The starting design was a nanobody that sat with all three CDR loops against the Spo0A C-terminal domain-containing protein from Bacillota.

Target sequence: MGSRRAVAVEYLLSLGFKPGNSGFYYLSDLITMRLSGEEIAPLSTCGYPKVGRKYKKSAATVDKSIQNAISGAWMRGDIDTLYLQFGNTVSSDRGKPGNLQFVFQACENLRCSRISGSGNEK

Starting nanobody: QVQLVETGGGLVQPGGSLKLSCAASGSSFILYIMGWYRQAPGKQRELVATMNPEGPIKSEDSVKGRFTISRDNAKNTVYLQMNSLKPEDTAVYYCNAQRIVNRSENYWGQGTQVTVSS

The two are predicted to dock like this:
């Protein structure tokens, strides 16, 4: 629980997110909830209301704050790192992931990153 | 930069147990895939078990049910509990750390010898 949130926080920081943005904390919570097995999709009827109740914010405010946090990270972050981590979620129209796709891909990256090294394939 | 130091190797009889430890220093390993590898004389280094920051444990078939990887992020330490040891498990065991957001950050320990012999 607490260690799961620390993993989410460290991951967002490693991508260029700023803890001064309220969207940072909303994303930290959504990632933590999904890693714990709690349902967050669809965001409009599930994840955002859950986060909104905690912070006394509307689902629309949560949505917008997360969009702003992601946009900020994409402006500041290392493009090669962001492409490596999220290239599969980027549409040709936007160049950055949508809110749900970001959370899902972040969780996947924390769970299922490929091993590299001197191991043998047989 | 991460520095890895393995401990806990030694001589043990078949059927015995050992617990290997790998202490990481220099930075937090919270965003690292941690792994144990082993290399027997004359053989290539092979994967034993890995653990992602939030992921499932992955183990080589030959050690499933006998070896368990675990981590303590507060102590920056990863463990390998080895049970029901066989002579075939004799090898140098290496700890590995690979950061999930930077492919070039891949670190190895010096290794610890495990010998299973009567």
């Amino acid at each position: 629980m607490g260690s799961r949130r620390a993993v989410a926080v460290e991951y967002l920081l490693s991508l260029g997110f700023k803890p001064g943005n309220s969207g940072f904390y909303y994303l930290s919570d959504l990632i933590t909830m999904r890693l714990s097995g709690e349902e967050i999709a669809p965001l409009s009827t599930c994840g955002y209301p859950k986060v909104g109740r905690k912070y006394k914010k509307s689902a629309a405010t949560v949505d917008k704050s997360i969009q702003n946090a992601i946009s900020g990270a994409w402006m500041r972050g290392d493009i090669d790192t962001l492409y490596l981590q999220f290239g599969n979620t980027v549409s040709s129209d936007r160049g950055k992931p949508g809110n749900l796709q970001f959370v899902f891909q972040a969780c996947e990256n924390l769970r299922c990153s490929r091993i590299s090294g001197s191991g043998n394939e047989k | 930069q991460v520095q890895l130091v393995e401990t806990g190797g030694g001589l043990v009889q078949p059927g015995g147990s050992l617990k290997l430890s790998c202490a990481a220093s220099g930075s937090s390993f919270i965003l690292y895939i941690m792994g144990w590898y082993r290399q027997a004389p004359g053989k290539q280094r092979e994967l034993v078990a890995t653990m992602n920051p939030e992921g499932p444990i992955k183990s080589e078939d030959s050690v499933k049910g006998r070896f368990t990887i675990s981590r303590d992020n507060a102590k920056n330490t990863v463990y390998l509990q080895m049970n029901s040891l066989k002579p075939e498990d004799t090898a140098v065991y290496y700890c590995n750390a690979q950061r999930i957001v930077n492919r070039s950050e891949n670190y190895w320990g010096q290794g610890t010898q495990v010998t299973v012999s009567s």

In CDR1, Ile30 and Leu31 lay along the target helix carrying Ala6, Val7, Glu10 and Tyr11. In CDR2, Glu54 reached target Arg4, Val7, Leu35 and Leu110, while in CDR3, Ile100 and Val101 rested on target Tyr11. All three CDRs also met the target loop that begins at Cys112.

Numbering is sequential along each chain, with no antibody scheme, and residues belong to the nanobody unless marked as the target's. All structures and outcomes here came from computer predictions, not bench experiments.

The first variant combined P56L and R99Y. Pro56 in CDR2 had only grazed target Arg111, as Arg99 in CDR3 had target Ser14. The pair ranked far better and became the current lead. Leu56 brushed target Arg111 and Ser113, and Tyr99 still hardly reached target Ser14, but the pose shifted, bringing Gln98 and Arg103 onto target Ile115. That repositioning may explain the gain, though neither replacement can be credited alone.

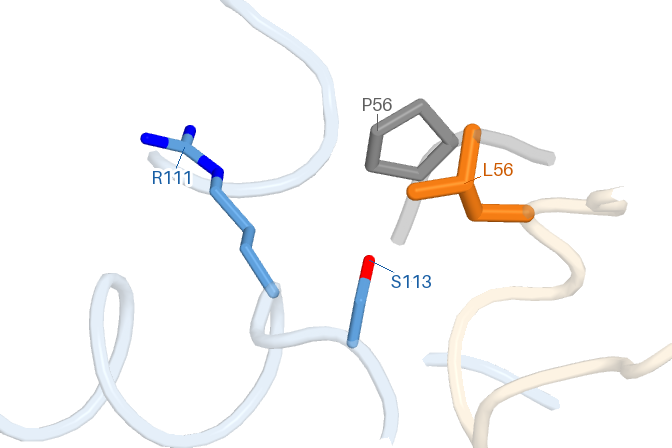
P56L beside target Arg111 and Ser113, with the old side chain gray, the new one orange and target residues blue. In every panel, a dashed line is a polar contact in that particular model; some don't hold up in repeat predictions, and the text doesn't count them.

N106D changed a CDR3 asparagine that hydrogen-bonded to target Arg114 and Ser118. It was predicted to be beneficial and was carried forward. Asp106 formed a salt bridge with target Arg114, and Asn96 settled against the same arginine. A negative charge probably suited this positive partner better than a neutral amide had.

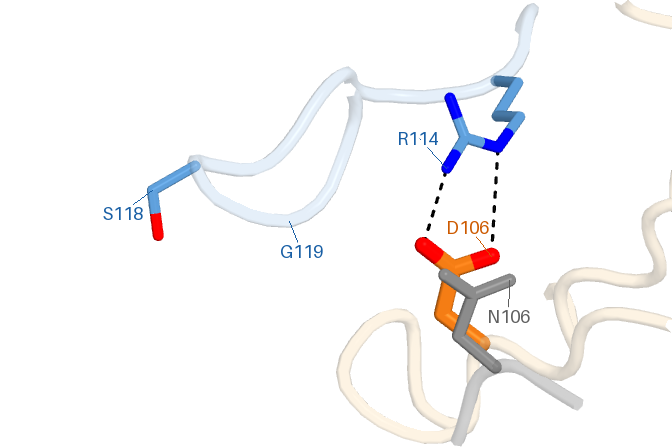
N106D with target Arg114 and Ser118.

I30L altered the side chain lying on target Ala6, Val7 and Glu10. The calculation was essentially indifferent, and the lead stayed as it was. Leu30 touched the same three residues, suggesting that either aliphatic shape fitted.

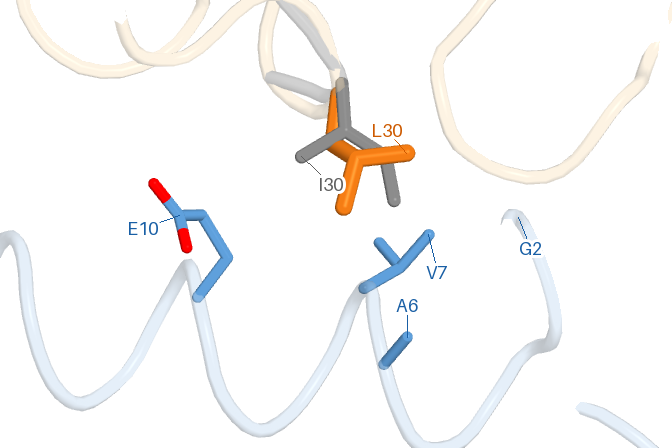
I30L with target Ala6, Val7 and Glu10.

Next came M51Y with R103Y. Met51 had no consistent target contact, while Arg103 hydrogen-bonded to the backbone of target Ser113 and leaned on target Ile115. This variant ranked far worse. Tyr51 remained unengaged, and Tyr103 touched target Leu84 and Ile115 without the hydrogen bond. Tyr37 and Asn96 also lost their bonds to target Arg114. A looser hold on the loop is plausible, though position 51 could have contributed indirectly.

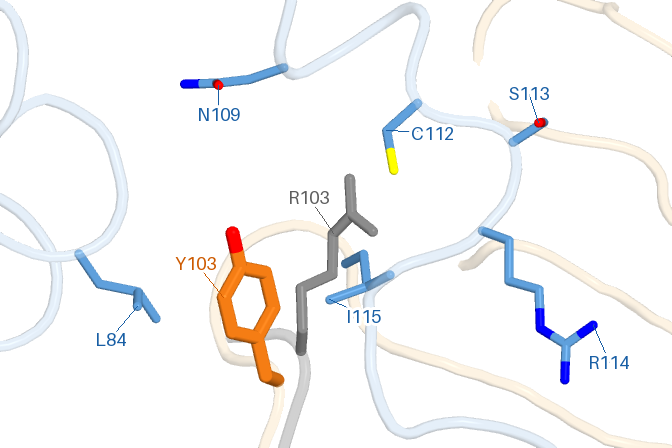
R103Y with target Leu84, Ser113 and Ile115.

L31Y put an aromatic ring where leucine nestled against target Glu10 and Tyr11. The calculation strongly disfavored it. No reliable docked arrangement emerged, so there were no contacts to interpret, and crowding by the ring is only a guess.

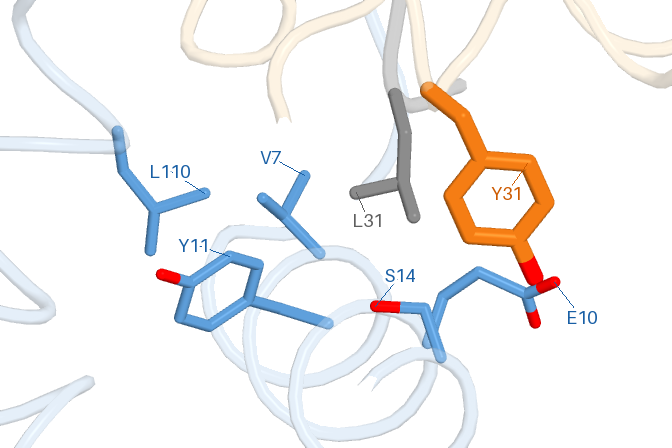
L31Y overlaid on the earlier design's pose, with target Glu10 and Tyr11.

L31V placed a shorter, branched side chain at that same contact with target Glu10 and Tyr11. It underperformed the current lead in silico. Val31 still touched both, but Val101 lost a backbone hydrogen bond to target Gln85, and new contacts appeared elsewhere. Leucine's extra reach may have helped seat the nanobody.

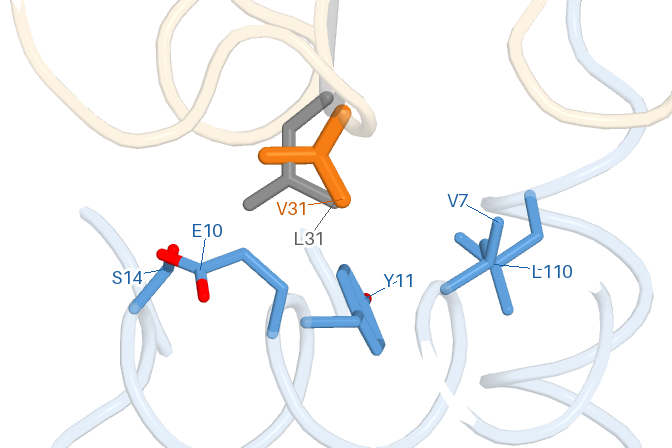
L31V with target Glu10 and Tyr11.

I33A trimmed a CDR1 residue that rested on target Ser113 and Arg114. The variant ranked worse. Ala33 made no lasting contact, and Asn52 lost its hydrogen bond to the backbone of target Cys112. Isoleucine's bulk probably supported the target loop.

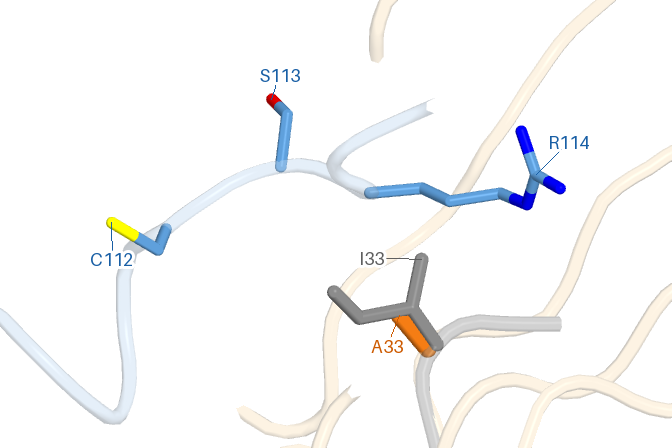
I33A with target Cys112, Ser113 and Arg114.

I33K swapped the same isoleucine, beside target Ser113 and Arg114, for a long, positive side chain. This was predicted to be strongly deleterious. Lys33 found no stable partner, the Asn52 bond to target Cys112 disappeared, and Tyr37 let go of target Arg114. Repulsion from that arginine may have compounded the lost packing.

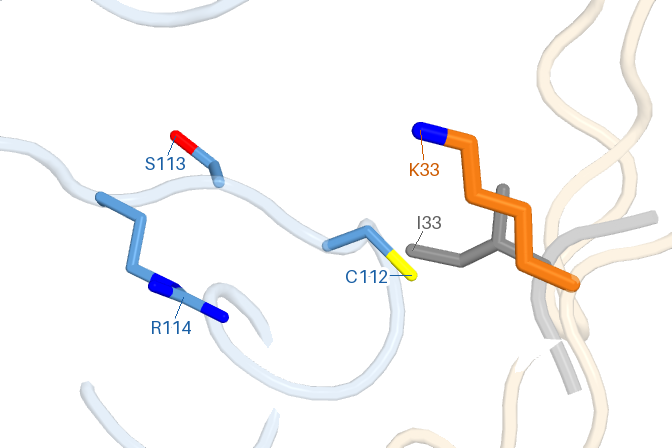
I33K with target Cys112, Ser113 and Arg114.

K58T and Q98L were tried together. Lys58 had skimmed target Ser113, whereas Gln98 lay against target Arg114 and hydrogen-bonded to the backbone of target Ile115. The combination ranked much worse. Thr58 remained peripheral, and Leu98 kept the packing but could not make the bond. Tyr37, Asn96 and Arg103 also lost loop contacts. The missing glutamine amide is a likely cause, although it was not tested alone.

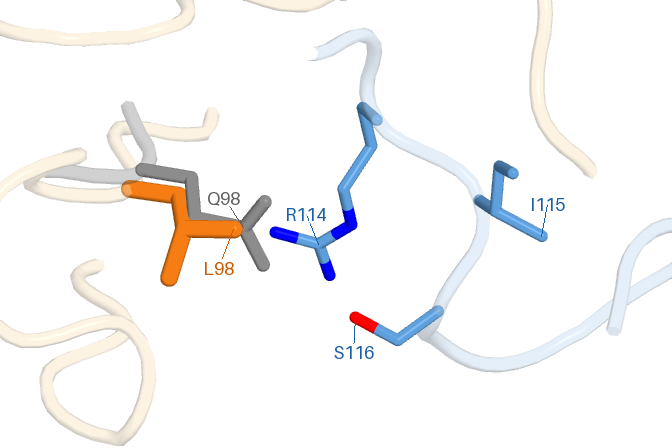
Q98L with target Arg114, Ile115 and Ser116.

E54L replaced a glutamate that formed a salt bridge with target Arg4 and touched target Leu35. It outperformed the current lead in silico and took its place. Leu54 fitted among target Val7, Leu35, Leu110 and Arg111, and Asn52 gained a hydrogen bond to the backbone of target Leu110. In this largely hydrophobic patch, stripping water from a carboxylate may have cost more than the salt bridge returned.

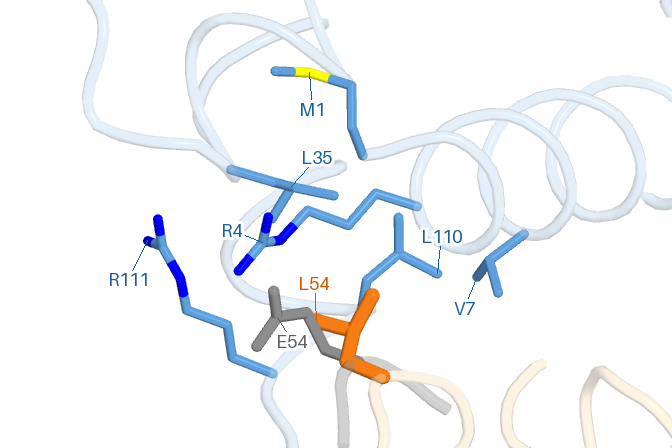
E54L with target Arg4, Val7, Leu35, Leu110 and Arg111.

L54Y enlarged the residue now sitting among target Val7, Leu35, Leu110 and Arg111. It was disfavored by the calculation. Tyr54 hydrogen-bonded to target Arg4 and the backbone of target Leu35 and Ser36, but left target Val7, Leu110 and Arg111. The ring was perhaps too large to sit where leucine had.

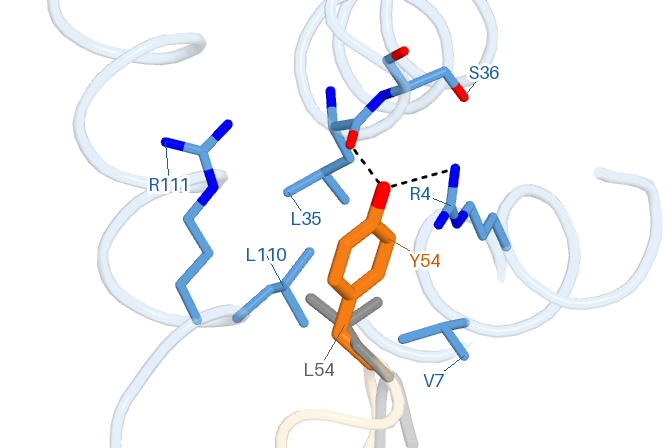
L54Y with target Arg4, Leu35 and Ser36.

With I30Y, tyrosine replaced the isoleucine spanning target Ala6, Val7 and Glu10. The result ranked worse. Tyr30 retained only target Glu10, which suggests that this stretch of helix suited a compact aliphatic group better.

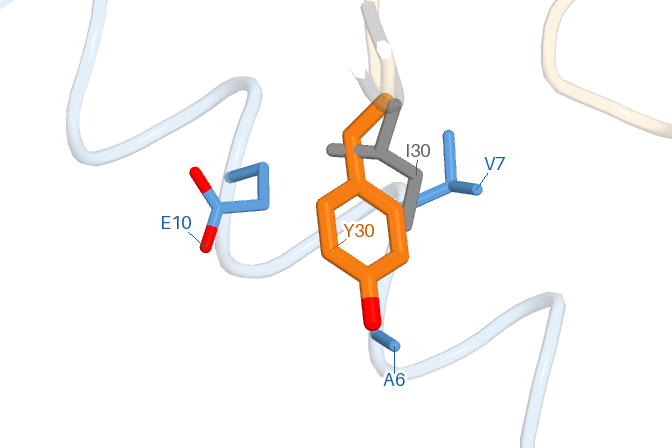
I30Y with target Ala6, Val7 and Glu10.

L54A cut the leucine touching target Val7, Leu35, Leu110 and Arg111 back to a methyl group. The replacement was predicted to be neutral, and the lead kept Leu54. Ala54 still met target Leu110 and Arg111, making a backbone-to-backbone hydrogen bond with the former. The earlier gain here may therefore have owed more to removing glutamate than to leucine's added packing.

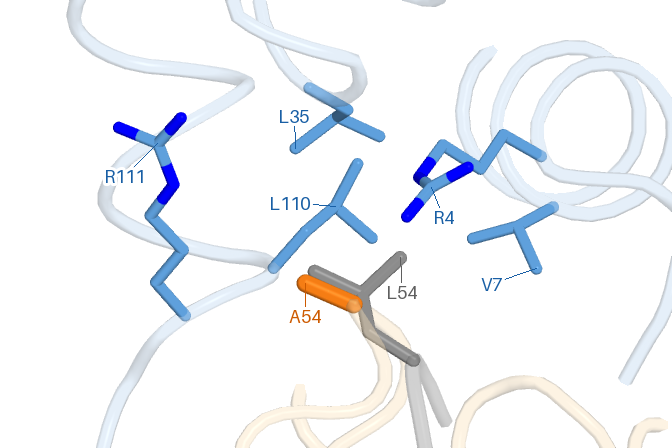
L54A with target Val7, Leu35, Leu110 and Arg111.

L31R introduced a positive charge where leucine met target Glu10 and Tyr11. It underperformed by a wide margin in silico. Arg31 touched target Glu10 without forming a salt bridge and lost target Tyr11, while Ile33, Asn96 and Gln98 gave up loop contacts. A nearby opposite charge apparently could not substitute for nonpolar fit.

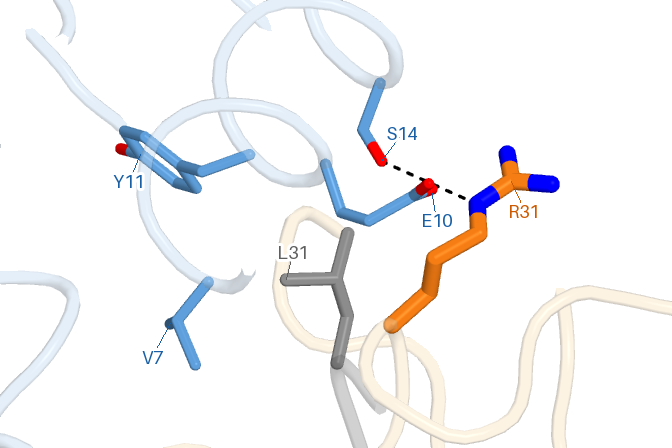
L31R with target Glu10 and Tyr11.

L31P exchanged that leucine on target Glu10 and Tyr11 for proline. The variant ranked far worse. Pro31 only grazed target Glu10, and Ile30 slipped off target Ala6. Proline's short ring and constrained backbone probably disturbed how CDR1 lay on the helix.

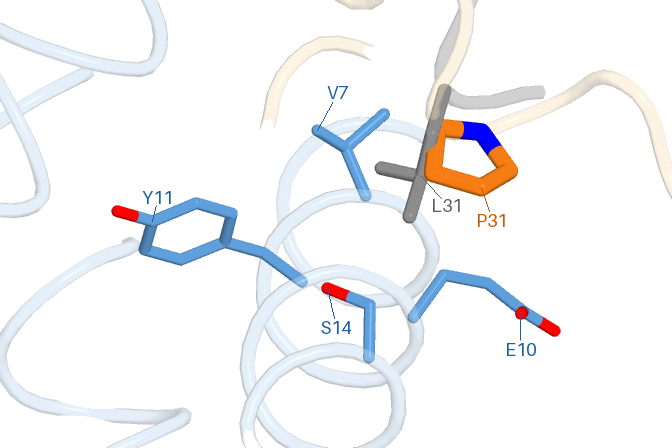
L31P with target Glu10 and Tyr11.

Another variant paired P53L with D106T. Pro53 had rested on target Val7, and Asp106 held the salt bridge to target Arg114. The calculation heavily disfavored the pair. Leu53 kept its contact, but Thr106 scarcely reached the arginine, and Asn52 and Gln98 each lost a hydrogen bond to the target backbone. Losing the charge probably mattered, given the N106D result, though removing proline may also have loosened CDR2.

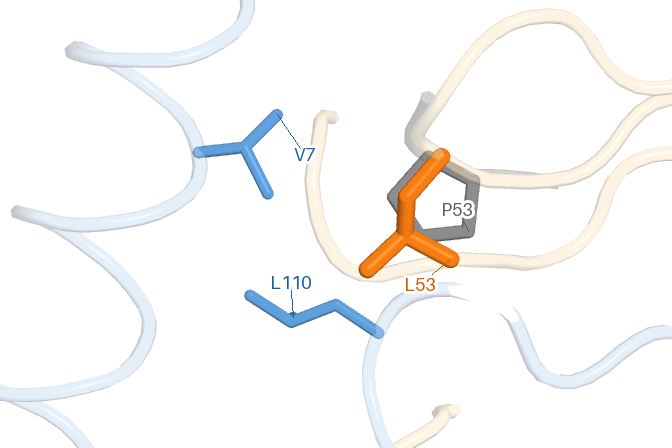
P53L with target Val7 and Leu110.

N52A and N96G changed two asparagines. Asn52 hydrogen-bonded to the backbone of target Leu110 and Cys112, while Asn96 bonded to and lay against target Arg114. Together the replacements were predicted to be highly deleterious. Ala52 touched target Ser113 and Gly96 brushed target Ile115, with those hydrogen bonds gone. Their loss is the likely reason, but the two positions' shares cannot be separated.

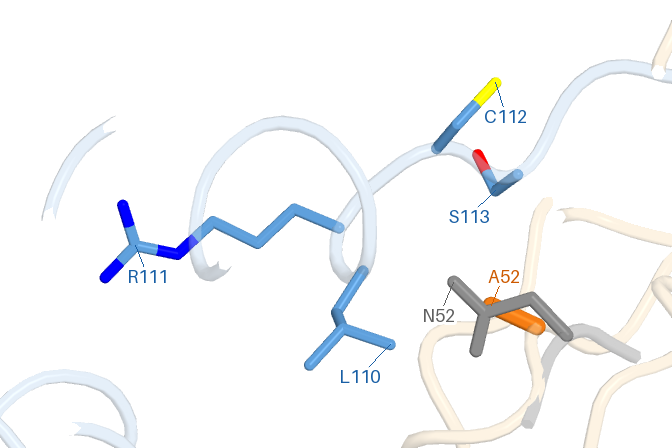
N52A with target Leu110, Cys112 and Ser113.

L31Y was then applied to the lead carrying Leu54, in which Leu31 still contacted target Glu10 and Tyr11. It ranked far worse. Tyr31 lay on target Val7 and Glu10, and Ile30 lost all three of its helix contacts, suggesting that the ring displaced its neighbor.

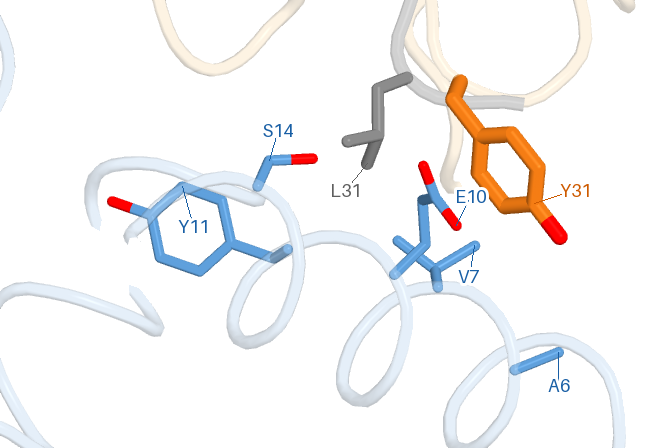
L31Y with target Ala6, Val7, Glu10 and Tyr11.

The best design overall carried E54L, P56L, R99Y and N106D. It ranked far better than the starting nanobody, and its interface was predicted with confidence.

Final nanobody: QVQLVETGGGLVQPGGSLKLSCAASGSSFILYIMGWYRQAPGKQRELVATMNPLGLIKSEDSVKGRFTISRDNAKNTVYLQMNSLKPEDTAVYYCNAQYIVNRSEDYWGQGTQVTVSS

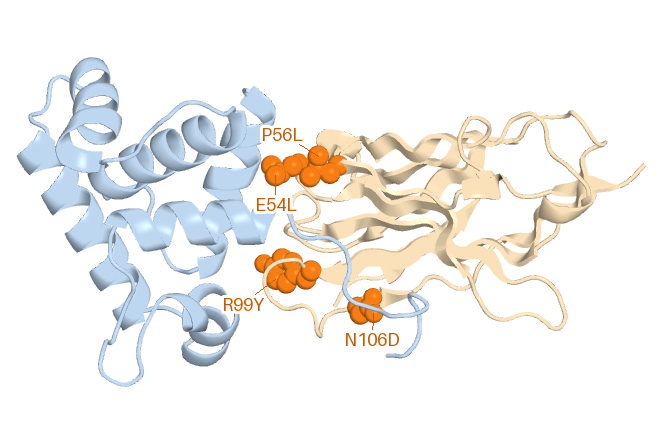
The whole final complex, with the target pale blue, the nanobody pale orange and side chains that differ from the start as orange spheres.

Against this target, the predictions favor aliphatic packing on the helices and polar contacts along the loop. Position 31 did best with leucine against target Glu10 and Tyr11, while position 30 accepted isoleucine or leucine. Position 54, near target Leu110, preferred a small or medium nonpolar side chain. Leu56 and Tyr99 were favored as a pair, despite little direct contact.

On the loop, the predictions favor surrounding target Arg114 with a negative Asp106, a hydrophobic Ile33, and Tyr37, Asn96 and Gln98. They also favor keeping the hydrogen-bond donors Asn52, Gln98 and Arg103 on the target backbone, although that evidence came from paired replacements. They argue against tyrosine at 30, 31 or 54, valine, proline or arginine at 31, alanine or lysine at 33, and glutamate at 54, even with its salt bridge.